# Fitting a nanobody to a PilT domain protein

How can a binder cover greasy side chains while satisfying the charged and polar groups beside them? That is the problem posed by this site on a PilT domain protein from Methylococcales. All structures and binding effects here come from calculation rather than experiment.

Target sequence: MILDASALLAYLQQEKGSAQVEDILPIAFISTVNWCEVIQKLRVRSVDVGLVSKNLEILGLKIISFSREHAEKASELYQLTSPFGLSLGDRACLATGLVENMPVVTADKVWQELPLSLAIKLIR

Starting nanobody: EVQLVESGGGLVQAGGSLRLFCAASGFTLSNFIVAWLRQAPGKRREWVALINTDDKTYYADSVKDRFTISRDNAKNTVSLQMNSLKPEDTAIYFCARVNPKVEILWGQGTQVTVSS

A model of the two together, with the target as the first chain:
Amino acid sequence: MILDASALLAYLQQEKGSAQVEDILPIAFISTVNWCEVIQKLRVRSVDVGLVSKNLEILGLKIISFSREHAEKASELYQLTSPFGLSLGDRACLATGLVENMPVVTADKVWQELPLSLAIKLIR
Amino acid sequence: EVQLVESGGGLVQAGGSLRLFCAASGFTLSNFIVAWLRQAPGKRREWVALINTDDKTYYADSVKDRFTISRDNAKNTVSLQMNSLKPEDTAIYFCARVNPKVEILWGQGTQVTVSS
Repeated sequence: MILDASALLAYLQQEKGSAQVEDILPIAFISTVNWCEVIQKLRVRSVDVGLVSKNLEILGLKIISFSREHAEKASELYQLTSPFGLSLGDRACLATGLVENMPVVTADKVWQELPLSLAIKLIR
Repeated sequence: EVQLVESGGGLVQAGGSLRLFCAASGFTLSNFIVAWLRQAPGKRREWVALINTDDKTYYADSVKDRFTISRDNAKNTVSLQMNSLKPEDTAIYFCARVNPKVEILWGQGTQVTVSS
């Protein structure tokens, strides 16, 4: 399963949907792009990123490098996703799901309205 | 009843090989992502391998080039070929299936023991 930044942050901050994210962590992946977004927010709040990273690896989270193939797929998504307000980071997550043929998990309800064949799980 | 049953575990000497099978009843595995995880006694569960619905495969670094996950749709199974086994591969191995709603169905596990 591919997590976006909002889904992983919901788990880390114990927000609504945290339990759903916890259930999938043993088989969860996150793109290095979305990982960057998460650790940026943690650093702004003076959280120990090294400790968080170690704990997430213990729980089974895998980090996938964002490749040229992922980048080219993300560019194809621009015209479809920009009217919905999705960022480059959001497209990187969607592109990773499409390239790896894996469902995407997000806290952002807008993603369910995207006309994609990709399975998208909204956490609550 | 919908369930997964692992088989093929056992005792093997270091450097040996085993093949594990994950068999589904009550549903067709080809429609689902399937993963293998393992848990050694007193340790946390560790992801091992994953095969998606288009048969792309993914491996933990610790098993890459030694383990191979594959799907046999005719037999409704997913298998894990484990070569060059090491004592640290000793664990209970679980298969898991993930549906499009990201709901996980776990098997009961099969013990693999690698002796030196």

Numbering is sequential along each chain, not by an antibody scheme.

## Mutant 1

Q: What does changing valine 98 to leucine in the binder's CDR3 loop do?

A: It gives a poorer predicted binder. Val98 rests against target Met1 and Ile27, whereas the mutant cannot be placed reliably. Leucine may be too long for that space.

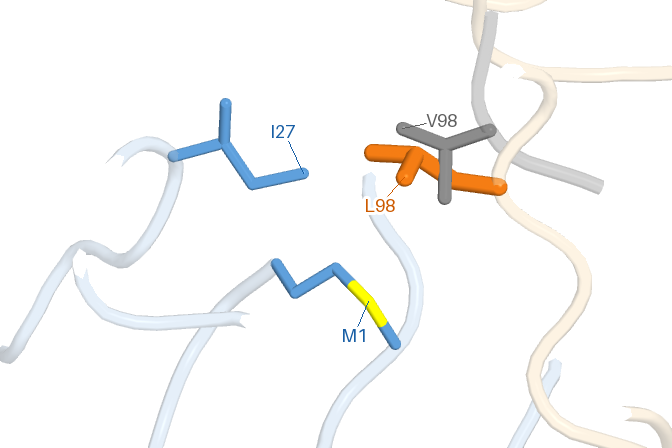
Valine 98 to leucine near target Met1 and Ile27, with the old side chain gray, the new one orange and target residues blue. Dashes in these pictures mark polar contacts in a single prediction; the discussion ignores those that don't recur across predictions.

## Mutant 2

Q: What about proline 100 to serine, also in CDR3?

A: This mutant is more likely to bind, by the model, and becomes the best design so far. Both residues only graze target Ala119, so contacts do not explain the gain.

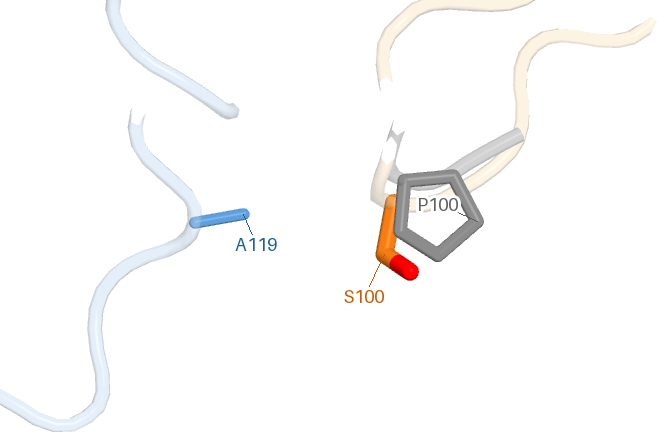
Proline 100 to serine beside target Ala119.

## Mutant 3

Q: How does leucine 50 to glutamate in CDR2 fare?

A: The result is a far poorer predicted binder. Leu50 lies against target Phe29, and with glutamate no dependable complex emerges. Burying a negative charge beside that ring is probably costly.

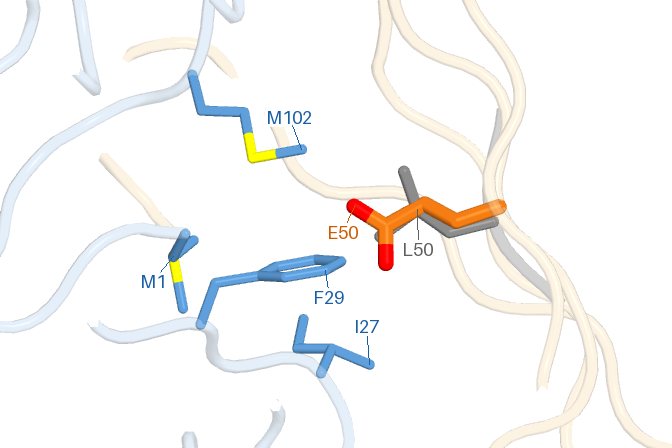
Leucine 50 to glutamate among target Met1, Ile27, Phe29 and Met102.

## Mutant 4

Q: What follows from threonine 53 to arginine in CDR2?

A: By the model, binding becomes far less likely. Thr53 hydrogen-bonds to target Asn101, while the mutant has no convincing placement. Arginine may overshoot a partner that threonine reaches neatly.

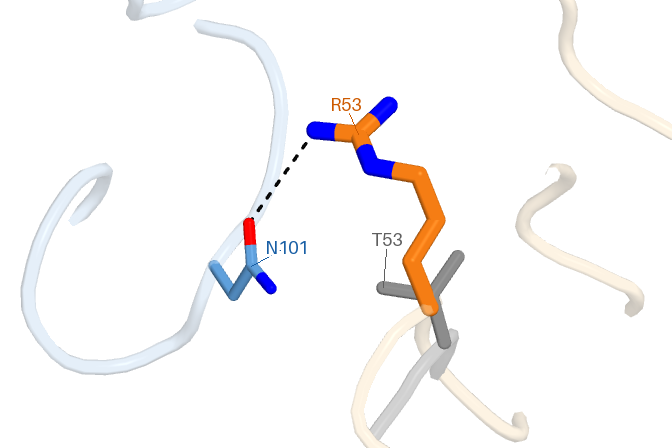
Threonine 53 to arginine beside target Asn101.

## Mutant 5

Q: Back in CDR3, what does serine 100 to isoleucine do?

A: It makes a much poorer predicted binder, so serine stays. The mutant's position on the target is uncertain, which serine's faint contact with target Ala119 hardly explains. A bulky, branched residue might distort the loop.

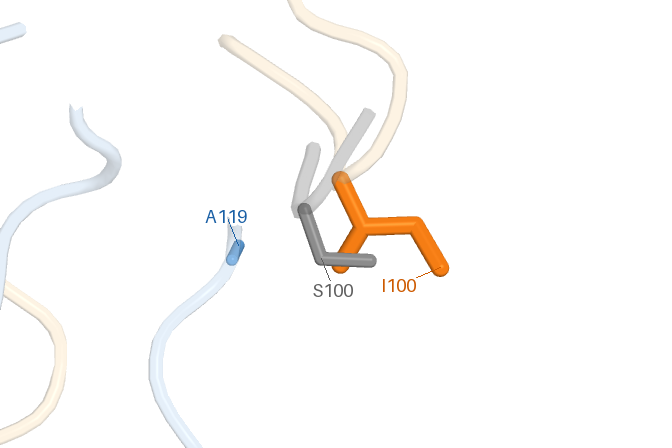
Serine 100 to isoleucine beside target Ala119.

## Mutant 6

Q: What is the effect of aspartate 54 to phenylalanine in CDR2?

A: The mutant is less likely to bind, by the model. The ring presses against target Asn101, which aspartate only brushes, but binder Thr53 loses its hydrogen bond to that residue. The loss may outweigh the added contact.

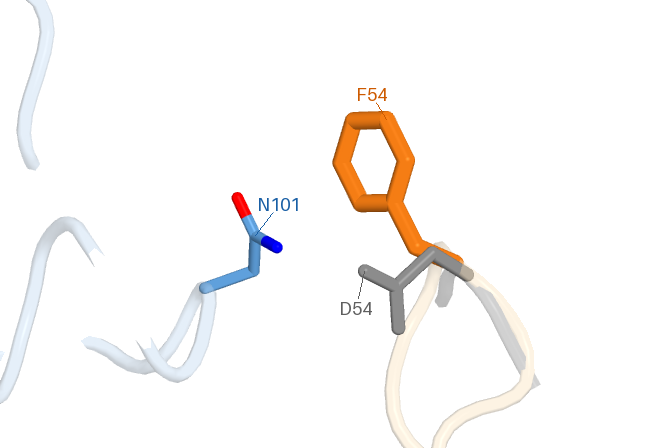
Aspartate 54 to phenylalanine beside target Asn101.

## Mutant 7

Q: How does CDR2 respond to leucine 50 to methionine?

A: A better predicted binder results, and it is now the best design so far. Met50 keeps the contact with target Phe29 and also reaches target Ile27. Its flexible, uncharged chain probably follows this greasy surface more closely.

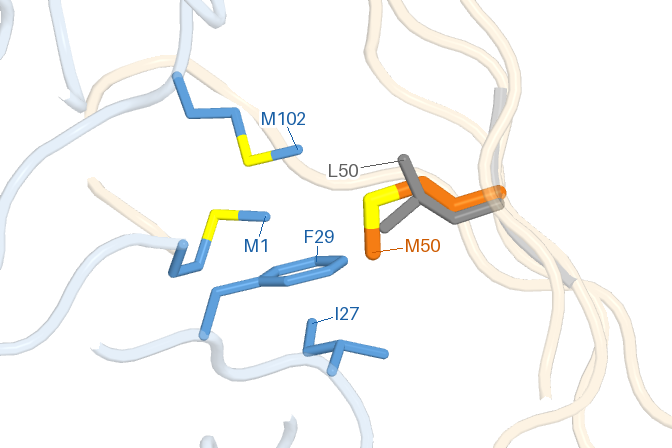
Leucine 50 to methionine among target Met1, Ile27, Phe29 and Met102.

## Mutant 8

Q: What happens with asparagine 52 to phenylalanine in CDR2?

A: The model rates this mutant far less likely to bind. Asn52 hydrogen-bonds to the target backbone at Glu100 and Asn101 and nestles against the latter. A phenyl ring cannot make those bonds, which may be why no reliable complex appears.

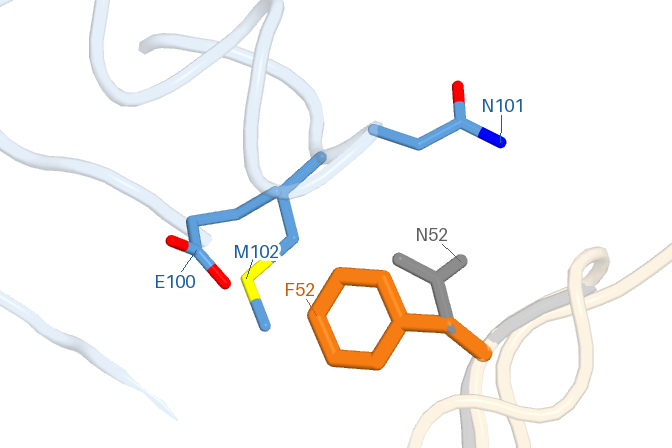
Asparagine 52 to phenylalanine, overlaid on the earlier design's pose, near target Glu100, Asn101 and Met102.

## Mutant 9

Q: And tyrosine 59 to glutamine in CDR2?

A: It is about as good a predicted binder, and Tyr59 stays. Neither side chain keeps up any contact with the target.

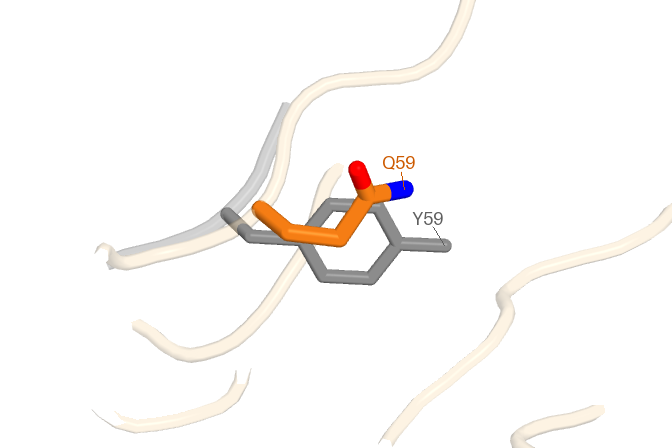
Tyrosine 59 to glutamine, with no target residue near enough to draw.

## Mutant 10

Q: What comes of threonine 53 to asparagine in CDR2?

A: This is a far poorer predicted binder. The hydrogen bond to target Asn101 dwindles to a glancing touch. Binder Asp54 bonds to Asn101 instead, but binder Ile33 loses contact with target Met1. Polarity alone seems insufficient without threonine's short reach.

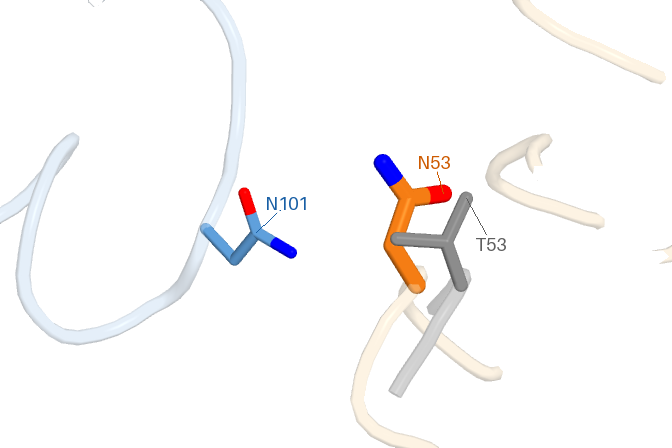
Threonine 53 to asparagine beside target Asn101.

## Mutant 11

Q: How does asparagine 52 to aspartate in CDR2 turn out?

A: Binding is much less likely, by the model, and the mutant finds no trustworthy position. Aspartate has nearly the same shape but cannot donate hydrogen bonds to the target backbone, and target Glu100 may repel it.

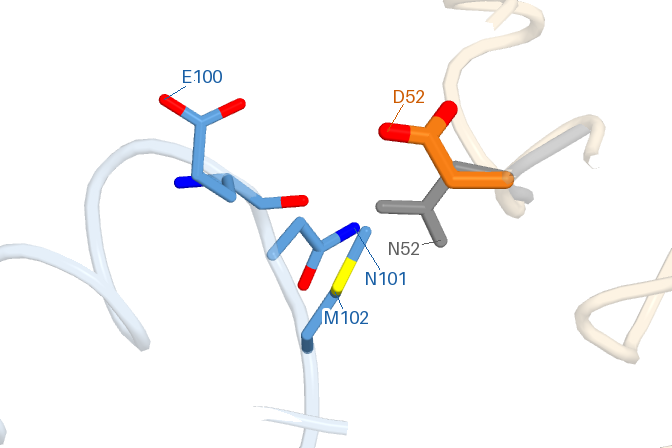
Asparagine 52 to aspartate, overlaid on the earlier design's pose, near target Glu100, Asn101 and Met102.

## Mutant 12

Q: What does valine 102 to tyrosine do in CDR3?

A: It yields a far poorer predicted binder. Val102 tucks among target Met1, Ile24, Pro103 and Lys121. With tyrosine no clear binding arrangement emerges, suggesting that the ring is too large for this niche.

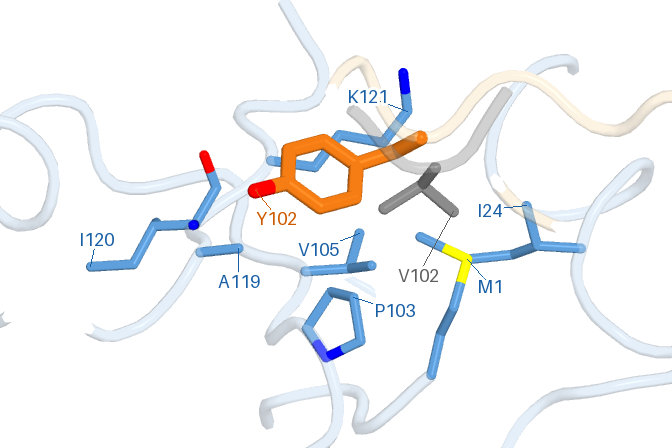
Valine 102 to tyrosine amid target residues including Met1, Ile24, Pro103 and Lys121.

## Mutant 13

Q: What about aspartate 54 to serine in CDR2?

A: By the model, the mutant is about equally likely to bind, and it is not kept. Serine turns a marginal contact with target Asn101 into a hydrogen bond, which may merely replace one with water.

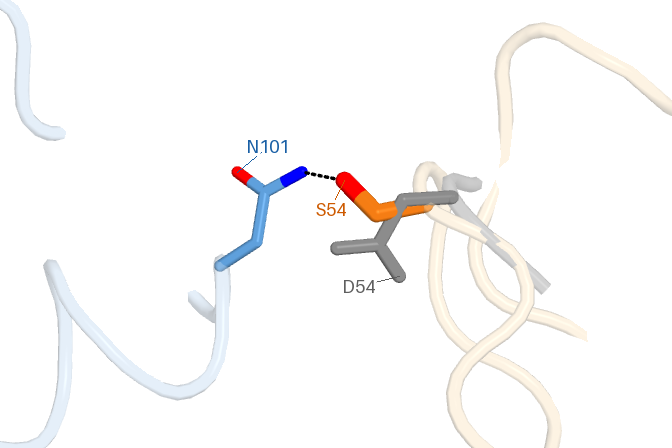
Aspartate 54 to serine beside target Asn101.

## Mutant 14

Q: How does tyrosine 58 to phenylalanine in CDR2 fare?

A: The mutant is a much poorer predicted binder, with no dependable placement. Tyr58 lays its ring against target Phe29 and Met102 and hydrogen-bonds to target Glu100. Only the hydroxyl is removed, so that bond appears important.

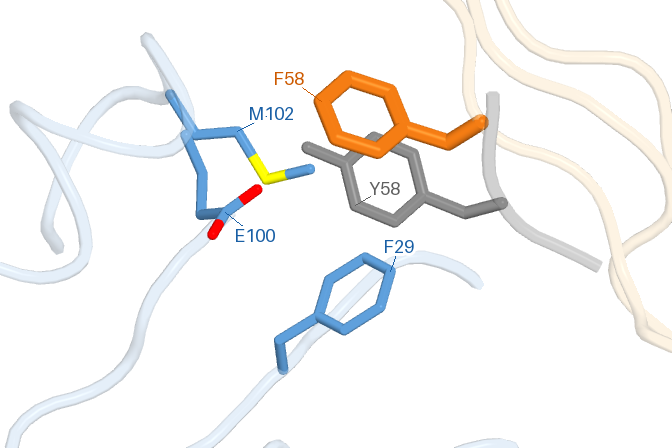
Tyrosine 58 to phenylalanine near target Phe29, Glu100 and Met102.

## Mutant 15

Q: What follows from aspartate 54 to isoleucine in CDR2?

A: The model finds it more likely to bind, making this the best design so far. Ile54 fits against target Asn101 more fully than aspartate, although binder Trp47 loses contact with target Phe29. Unlike phenylalanine, isoleucine spares the hydrogen bond from binder Thr53, which may explain the difference.

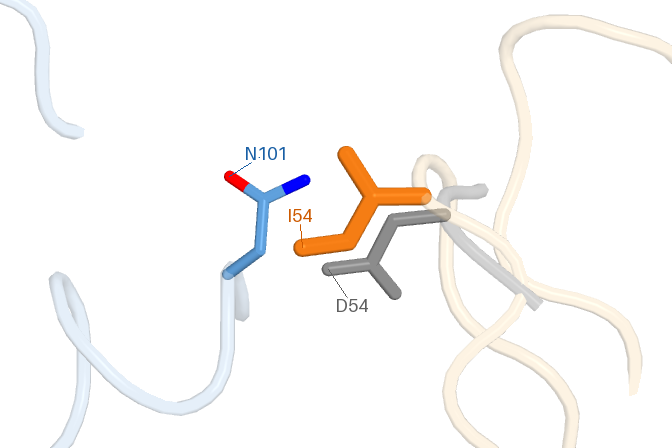
Aspartate 54 to isoleucine beside target Asn101.

## Mutant 16

Q: What is the effect of tyrosine 58 to arginine in CDR2?

A: A far poorer predicted binder results, and its complex is uncertain. Arginine could in principle pair with target Glu100, but probably cannot replace the ring against target Phe29 and Met102.

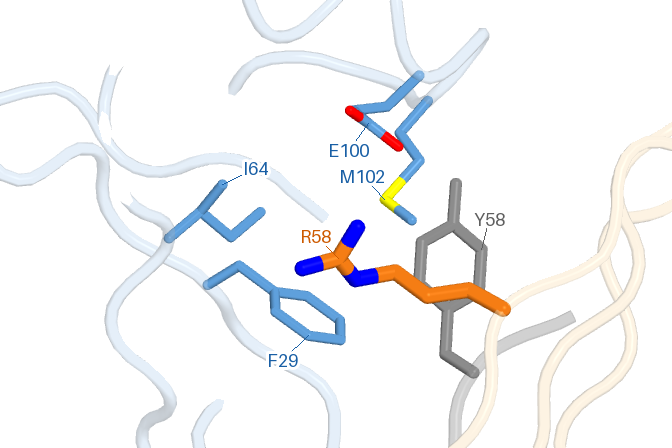
Tyrosine 58 to arginine near target Phe29, Ile64, Glu100 and Met102.

## What this target wants

The best design overall is mutant 15, combining leucine 50 to methionine, aspartate 54 to isoleucine and proline 100 to serine. It is a far better predicted binder than the starting nanobody, though confidence in its modelled interface is moderate.

Final sequence: EVQLVESGGGLVQAGGSLRLFCAASGFTLSNFIVAWLRQAPGKRREWVAMINTIDKTYYADSVKDRFTISRDNAKNTVSLQMNSLKPEDTAIYFCARVNSKVEILWGQGTQVTVSS

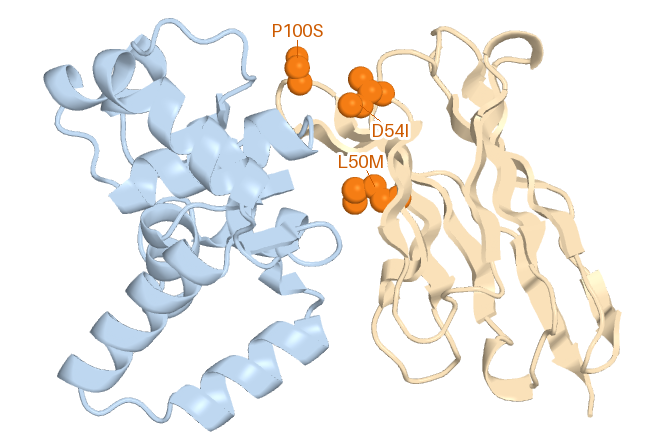
The final complex, with the target pale blue, the binder pale orange and side chains that differ from the start as orange spheres.

Over the target's greasy patch, including Met1, Ile27, Phe29 and Met102, the predictions favor nonpolar side chains of fitting size: flexible methionine at binder position 50 and compact valines at 98 and 102. Binder Ile33, Leu37 and Ile104 also cover this patch but are untested.

Around target Glu100 and Asn101, they favor precise hydrogen bonding from the binder: the amide of Asn52, the short hydroxyl side chain of Thr53, and Tyr58 with both ring and hydroxyl. Binder Lys56 adds a salt bridge to Glu100 in the final model. Of the residues tried, isoleucine does best at binder position 54 and serine at 100.

The predictions argue against a negative charge at binder position 50, extra bulk at 98, 100 or 102, an aromatic ring at 54, and even close chemical substitutes at 52, 53 or 58.